# Shaping a minibinder for a Ligilactobacillus minor capsid protein

The starting design is a 74-residue minibinder whose three helices lie against loops and strands of a minor capsid protein from Ligilactobacillus. All structures and binding outcomes here come from computation, not from experiment.

Target sequence, possibly a single domain of the protein: MATDLQAVLADNIQKELNISLVAGFLDPRKPNSIALTRLPGSHVVDEDYNGTQDVLYNFEITMQVASGDYSALKKAQEQLFVISDYLESITDLKEYDEKGQEVTKDFEFETLEVQSAPAELMADLKTVRCGLEIGVTVLKNRYKRSN

Starting binder: SNMTKYERKELADALADDMPVEEFRAFNDYIAEEYVKAVDEKGPLDEEEEDALYDEMNQYRIDVLAEAAKERQQ

Predicted complex (target, then binder):
């Protein structure tokens, strides 16, 4: 019954760009994979007198490639720019059931902000990880929370 | 008393909300390594088994993050 914002975001990215995402974390055995990860720092950023809240959720999209594979790194950064451009175009996040029908969400999408250009996040002897950070603000009513 | 898979994921994410992002990334790397070890021990998993393992990993995240939260209260 509760809406999983991370899953909805992942589904919208996968469908629009025809790519596969790994939820939660990158598998170090699978080069050229893409993950969508919930970052710390979610919080209520504003609330009105009716209990309507602006809630910020932070995410990152990451890719990893083999160290020293500069062609793969360049392609990964190019793909992150494509993802970034799509994310900046989003005006709504839609969720669909098994029958392809849009479901009612317990939040309303307000805005999505790409908070960084694609950048190298970490490198070690075997892998380079690059990514971008995303903030998603939604409206929720404090009295209509899913259990 | 039993949480759903979604509820476990949400609790784990909520427990991580106060963590510095760099510490969180290191923690996620640790969790990914534990997932890989579990897959290696069990062998190839079908979709249902993989889903169950992800849920187990979320419970593990909760256990570790709850202990870390207690330390921050000191």
């Amino acid at each position: 019954m509760a809406t999983d914002l991370q899953a909805v975001l992942a589904d919208n990215i996968q469908k629009e760009l025809n790519i596969s995402l790994v939820a939660g974390f990158l598998d170090p055995r699978k080069p050229n994979s893409i993950a969508l990860t919930r970052l710390p720092g979610s919080h209520v950023v504003d609330e009105d007198y009716n209990g309507t809240q602006d809630v910020l959720y932070n995410f990152e999209i990451t890719m990893q490639v083999a160290s020293g594979d500069y062609s793969a790194l360049k392609k990964a950064q190019e793909q992150l720019f494509v993802i970034s451009d799509y994310l900046e175009s989003i005006t709504d996040l839609k969720e669909y059931d098994e029958k392809g029908q849009e479901v009612t969400k317990d939040f309303e999408f307000e805005t999505l902000e790409v908070q960084s250009a694609p950048a190298e996040l970490m490198a070690d002897l075997k892998t380079v990880r690059c990514g971008l950070e995303i903030g998603v603000t939604v409206l929720k009513n404090r009295y209509k929370r899913s259990n | 008393s039993n949480m759903t898979k979604y509820e476990r994921k949400e609790l784990a994410d909520a427990l991580a909300d106060d963590m510095p992002v760099e510490e969180f990334r290191a923690f996620n790397d640790y969790i990914a390594e534990e997932y890989v070890k579990a897959v290696d021990e069990k062998g190839p998993l079908d979709e249902e088994e993989e889903d169950a393992l992800y849920d187990e990993m979320n419970q593990y995240r909760i256990d570790v993050l709850a202990e870390a939260a207690k330390e921050r209260q000191q």

On binder helix 1, Y6 and K9 meet the target's N-terminal residues, while D13 and D17 form salt bridges with target R38. On helix 2, F24 lies along target T37 to P40, R25 pairs with target E60 and E133, and D29 pairs with target R129. Binder I31, A32 and Y35, joined by Y54 from helix 3, gather around F25 on a target loop.

Every swap is made in the binder, on the best design so far, and is judged against that design.

## A14S

Problem: Binder A14, on helix 1, has no stable contact with the target. What does serine do here?

Solution: The swap is predicted to be neutral and is not kept. S14 also makes no lasting contact, so its added hydroxyl has no evident target partner.

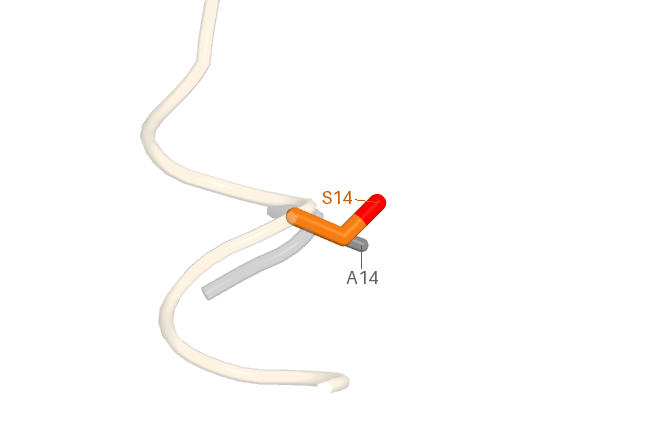
A14S, with no target residue near enough to draw; close-ups show the old side chain in gray, the new one in orange and target residues in blue. Here and below, any dashes link polar atoms that lie close in one sampled model; a bond that most other predictions lack is treated as absent in the text.

## A32S

Problem: Binder A32 rests against target F25. How does a slightly larger, polar serine fare?

Solution: It is predicted to be tolerated, without a gain, so alanine stays. S32 trades the F25 contact for a hydrogen bond to the target L26 backbone. Elsewhere, binder E50 pairs with target R29 and binder M57 reaches F25. The gains and the loss may roughly cancel.

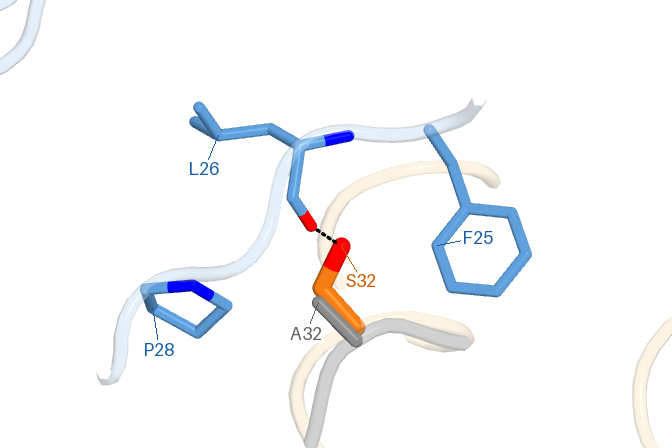
A32S beside target F25, L26 and P28.

## F24W

Problem: Binder F24 lies along target T37, R38, L39 and P40. What follows from enlarging it to tryptophan?

Solution: The predicted effect is neutral, and phenylalanine remains. W24 touches the same residues, suggesting that this surface has room for a larger aromatic group but offers it nothing extra.

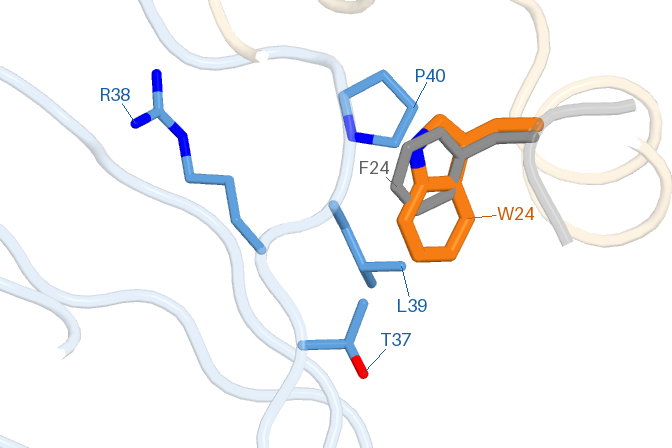
F24W with target T37, R38, L39 and P40.

## R25L

Problem: Binder R25 forms salt bridges with target E60 and E133. What happens with leucine?

Solution: The swap is predicted to be severely deleterious and is discarded. The binder can no longer be placed reliably, so no new contacts can be read. Leucine cannot complement the acidic side chains, and losing that charge pairing probably removes an anchor.

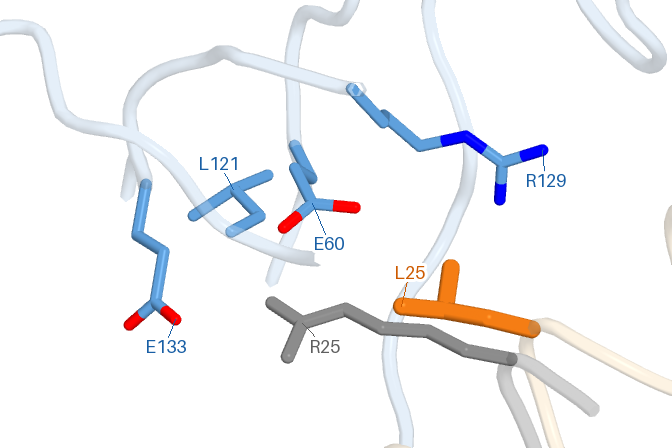
R25L near target E60, L121, R129 and E133.

## D13Y

Problem: Binder D13 both leans on target R38 and forms a salt bridge with it. How does tyrosine compare?

Solution: Tyrosine is predicted to be beneficial, and this becomes the best design so far. Y13 stays against R38 without the salt bridge. Binder D17 also loses its bridge to R38 and binder F24 leaves target T37, while a close approach of like charges, binder E10 and target D4, disappears. An aromatic ring is a good partner for arginine, and this, perhaps with the reduced repulsion, may outweigh the losses.

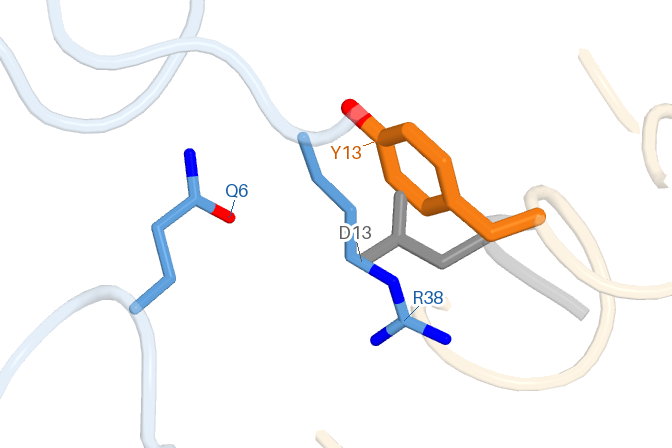
D13Y with target Q6 and R38.

## A14S alongside Y13

Problem: Binder A14 still has no stable target contact, but its neighbor is now tyrosine. What does serine do in this setting?

Solution: It is predicted to boost binding greatly and is carried forward with Y13. S14 itself makes no lasting contact. However, binder Y13 gains a hydrogen bond to the target R38 backbone, binder D17 settles against target S42 and binder I31 against target F25, while binder D40 loses its bridge to target R29. The effect seems indirect, perhaps a shift in how helix 1 sits, and evidently depends on the neighboring residue.

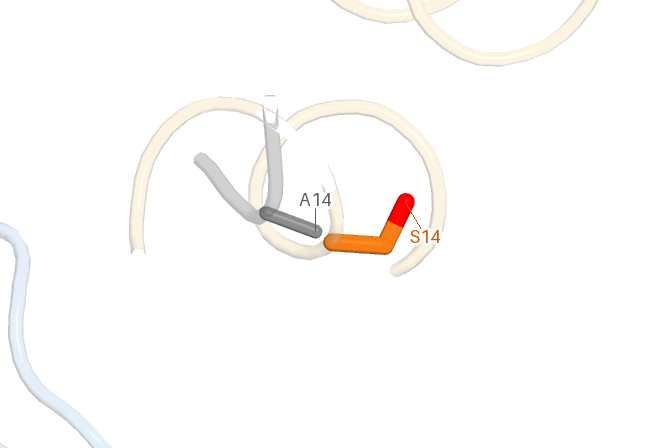
A14S in the Y13 design, with no target residue near enough to draw.

## E50R

Problem: In the best design so far, E50 on helix 3 forms a salt bridge with target R29. What does reversing its charge do?

Solution: The reversal is predicted to be highly damaging and is dropped. R50 finds no stable partner. Binder D17, Y35 and N58 also lose contacts with target S42, F25 and the A23 backbone, respectively. Replacing attraction to R29 with a like charge plausibly unsettles the wider interface.

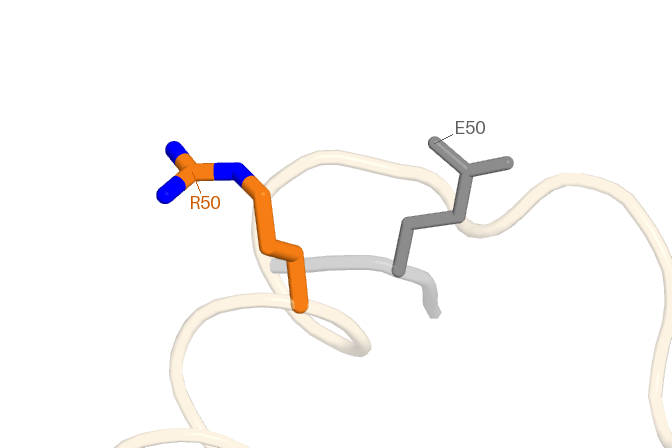
E50R, with the old binder overlaid on the new pose and no target residue near enough to draw.

## E34L

Problem: Binder E34, on helix 2, makes no lasting contact with the target. What is the effect of leucine?

Solution: Leucine is predicted to be advantageous and joins Y13 and S14 in the best design so far. L34 makes no lasting contact either, so the contacts do not explain the gain. Leucine favors helices and may help the binder hold its shape, but that is conjecture.

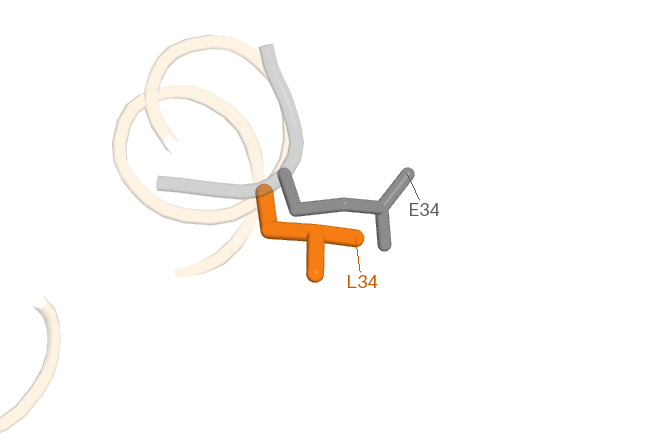
E34L, with no target residue near enough to draw.

## Y13E

Problem: Binder Y13 lies against target R38 and hydrogen-bonds to its backbone. How does glutamate fare beside this arginine?

Solution: It is predicted to diminish binding sharply, so tyrosine stays. E13 touches R38 but forms neither the backbone hydrogen bond nor a salt bridge. Binder Y6 and F24 gain contacts, while K9, D17 and Y54 lose some. Together with the aspartate comparison, this suggests that the site prefers tyrosine's ring and reach to a negative charge.

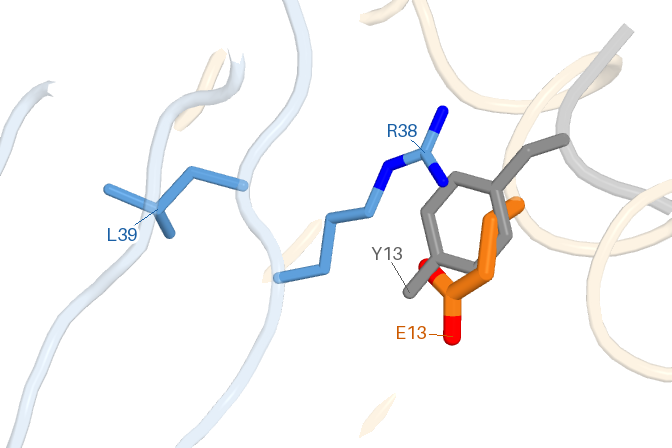
Y13E with target R38 and L39.

## Y35F

Problem: Binder Y35 contacts target F25 and D27. What happens when phenylalanine removes its hydroxyl?

Solution: This small change is predicted to be strongly deleterious and is not kept. F35 holds on to F25 but loses D27. Farther away, binder Y13 loses its hydrogen bond to the target R38 backbone, and binder D17 gains contact with target G41. The hydroxyl may help seat the ring at the loop's polar edge, although no hydrogen bond from it is identified.

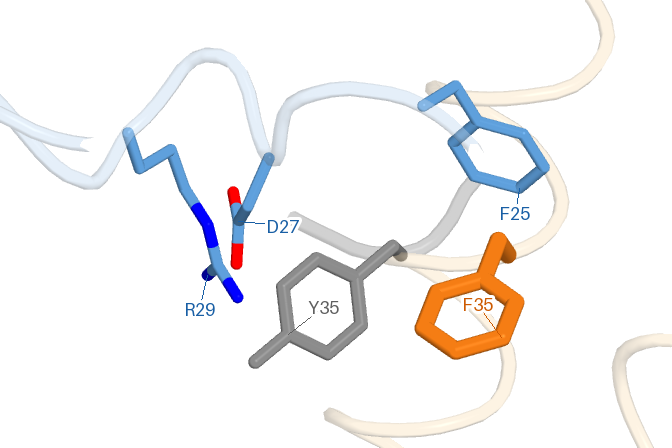
Y35F with target F25, D27 and R29.

## M57F

Problem: In the best design so far, M57 on helix 3 touches target F25. What does phenylalanine do in its place?

Solution: The swap is predicted to be very damaging, and methionine is retained. F57 has no stable target contact. Binder F24 and D40 gain contacts, but Y13, D17 and A32 lose ones with target R38, S42 and P28, respectively. Flexible methionine probably fits beside F25 in a way that a rigid ring cannot.

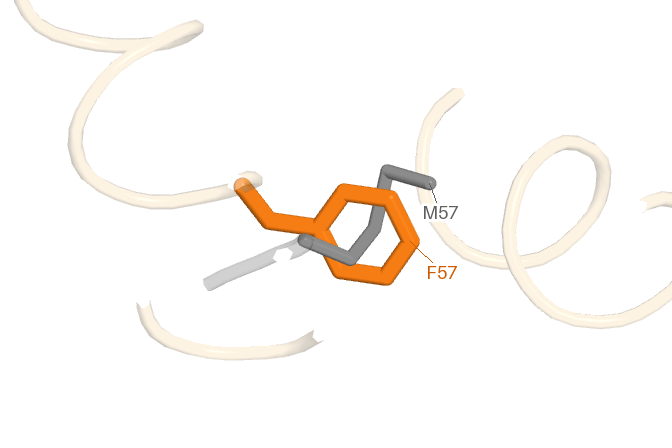
M57F, with the old binder overlaid on the new pose and no target residue near enough to draw.

## E50R alongside L34

Problem: Binder E50 still pairs with target R29 now that L34 is present. How does arginine fare in this background?

Solution: It is again predicted to diminish binding greatly and is discarded. R50 has no lasting partner, and binder Y13, D17 and A32 lose contacts, although Y6 gains a hydrogen bond to the target T3 backbone. The loss shared by both backgrounds points to the broken pairing with R29.

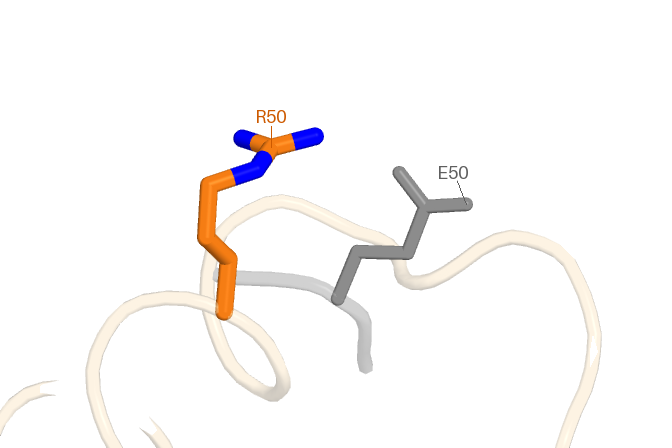
E50R in the L34 design, with the old binder overlaid on the new pose and no target residue near enough to draw.

## E50Y

Problem: What if uncharged tyrosine replaces binder E50, the salt-bridge partner of target R29?

Solution: The predicted effect is severely deleterious, so glutamate stays. Y50 touches target V22 and hydrogen-bonds to the F25 backbone, while binder D40 takes up R29. On helix 1, however, K9, Y13 and D17 all lose contacts. The new interactions seem to come at the expense of the overall fit.

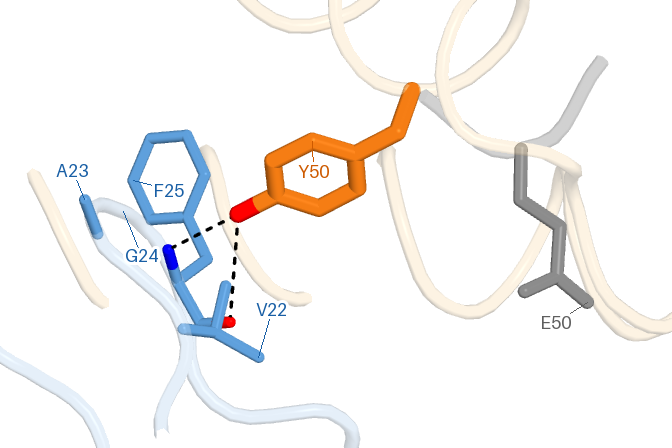
E50Y near target V22, A23, G24 and F25, with the old binder overlaid on the new pose.

## A38K

Problem: Binder A38, on helix 2, has no stable target contact. What does a long, positive lysine do?

Solution: Lysine is predicted to be tolerated but brings no advantage, and it is not adopted. K38 also stays clear of the target, which probably explains why the extra length and charge matter little.

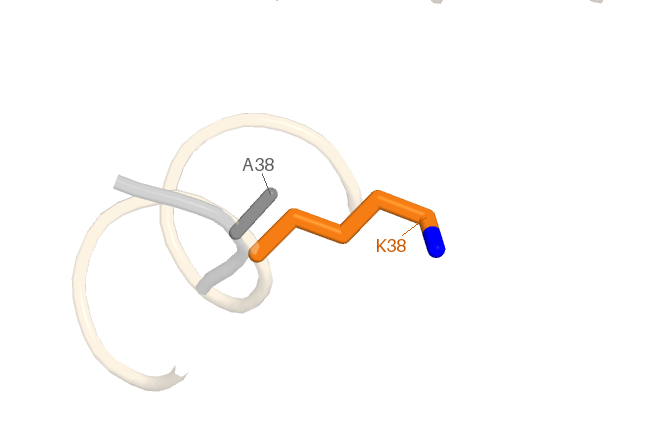
A38K, with no target residue near enough to draw.

## A68Y

Problem: Binder A68, late in helix 3, makes no lasting target contact. How does a bulky tyrosine fare?

Solution: It is predicted to be highly damaging, so alanine remains. Y68 does not engage the target, yet binder K9, Y13 and D17 lose contacts with target D4, R38 and S42, respectively. The ring may disturb how the binder's helices fit together, though the contacts show no direct cause.

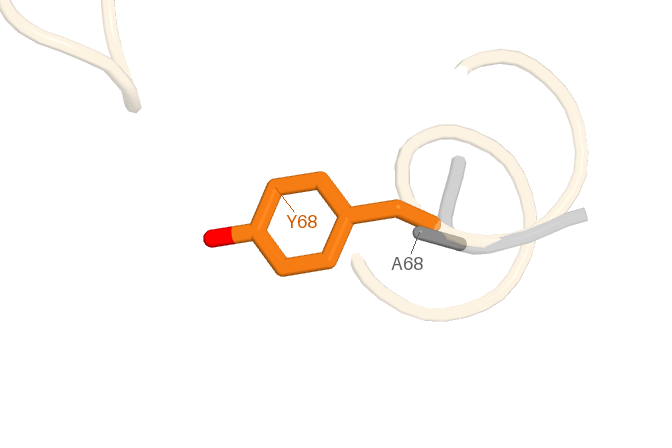
A68Y, with the old binder overlaid on the new pose and no target residue near enough to draw.

## E50P

Problem: Binder E50 reaches target R29 from helix 3. What follows from placing proline here?

Solution: Proline is predicted to diminish binding severely and is dropped. P50 makes no stable contact. Binder Y6, Y13 and N28 gain contacts, while K9, D17 and I31 lose some. The missing salt bridge is a likely cause, and proline may also distort the helix.

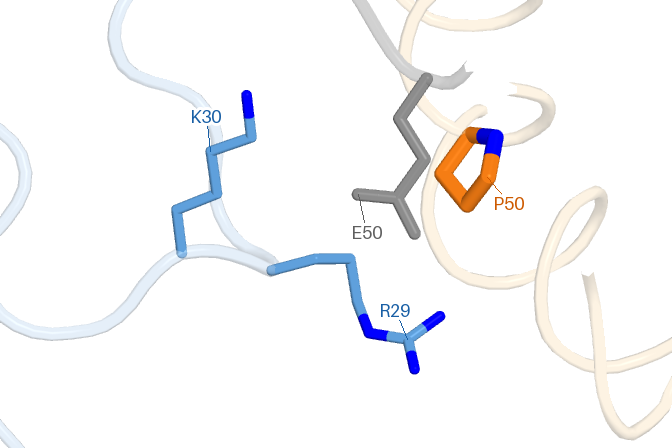
E50P with target R29 and K30.

## E50D

Problem: Aspartate has the same charge as binder E50 on a shorter side chain. How does it serve opposite target R29?

Solution: It is predicted to be strongly deleterious, and glutamate is kept. D50 still bridges to R29, so the contacts do not account for the loss. Charge alone is apparently insufficient, and glutamate's longer reach or greater helix preference may matter too.

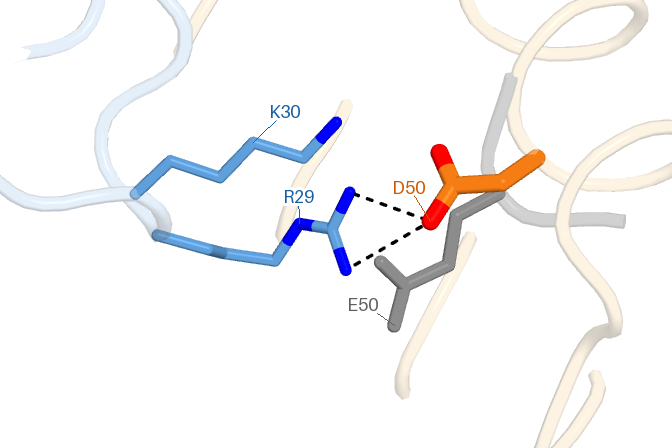
E50D with target R29 and K30.

## R25Y

Problem: Binder R25 pairs with target E60 and E133. What happens with tyrosine, which is large and can donate a hydrogen bond?

Solution: The swap is predicted to be very damaging, so arginine stays. Y25 touches target L39 and E60 and hydrogen-bonds to E60, but the salt bridges are gone. As with leucine, an uncharged side chain seems a poor match for this acidic patch.

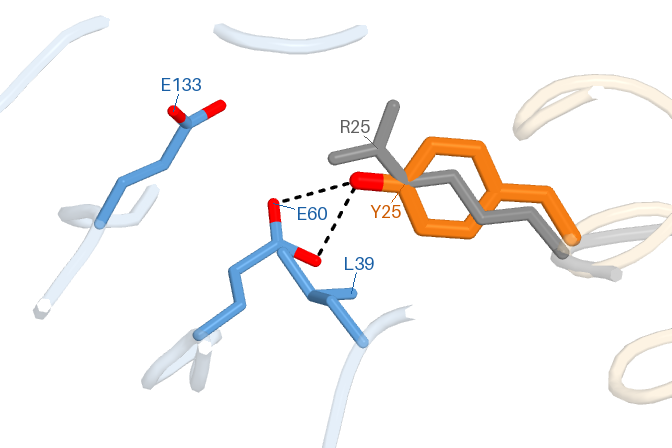
R25Y with target L39, E60 and E133.

## The resulting design

The best design overall carries D13Y, A14S and E34L. It is predicted to bind far better than the starting design, and its interface is modelled with confidence.

Final binder: SNMTKYERKELAYSLADDMPVEEFRAFNDYIAELYVKAVDEKGPLDEEEEDALYDEMNQYRIDVLAEAAKERQQ

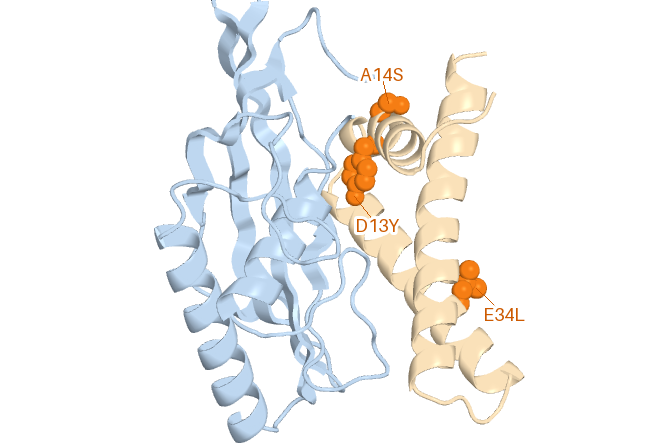
The whole final complex, with the target in pale blue, the binder in pale orange and the side chains that differ from the start as orange spheres.

## What this target wants from a binder

The predictions favor arginine at binder position 25, facing target E60 and E133, and glutamate at 50, facing target R29. At target R38 they favor tyrosine over an acidic residue at binder position 13. Serine at 14 helps once that tyrosine is present, and leucine at 34 also helps, though neither makes a stable target contact.

Target F25 is the hydrophobic center, surrounded by binder I31, A32, Y35, Y54, M57 and N58. Here the predictions favor tyrosine at 35 and flexible methionine at 57, with either alanine or serine at 32. Binder position 24, beside target P40, accepts phenylalanine or tryptophan. Binder Y6, K9, D17 and D29 also contribute modelled contacts, but no swap tests them.

The predictions argue against removing the charge at binder position 25, and against reversing, removing or shortening the acidic side chain at 50. They also disfavor phenylalanine at 35 or 57 and tyrosine at 68, even though that last position has no lasting contact with the target.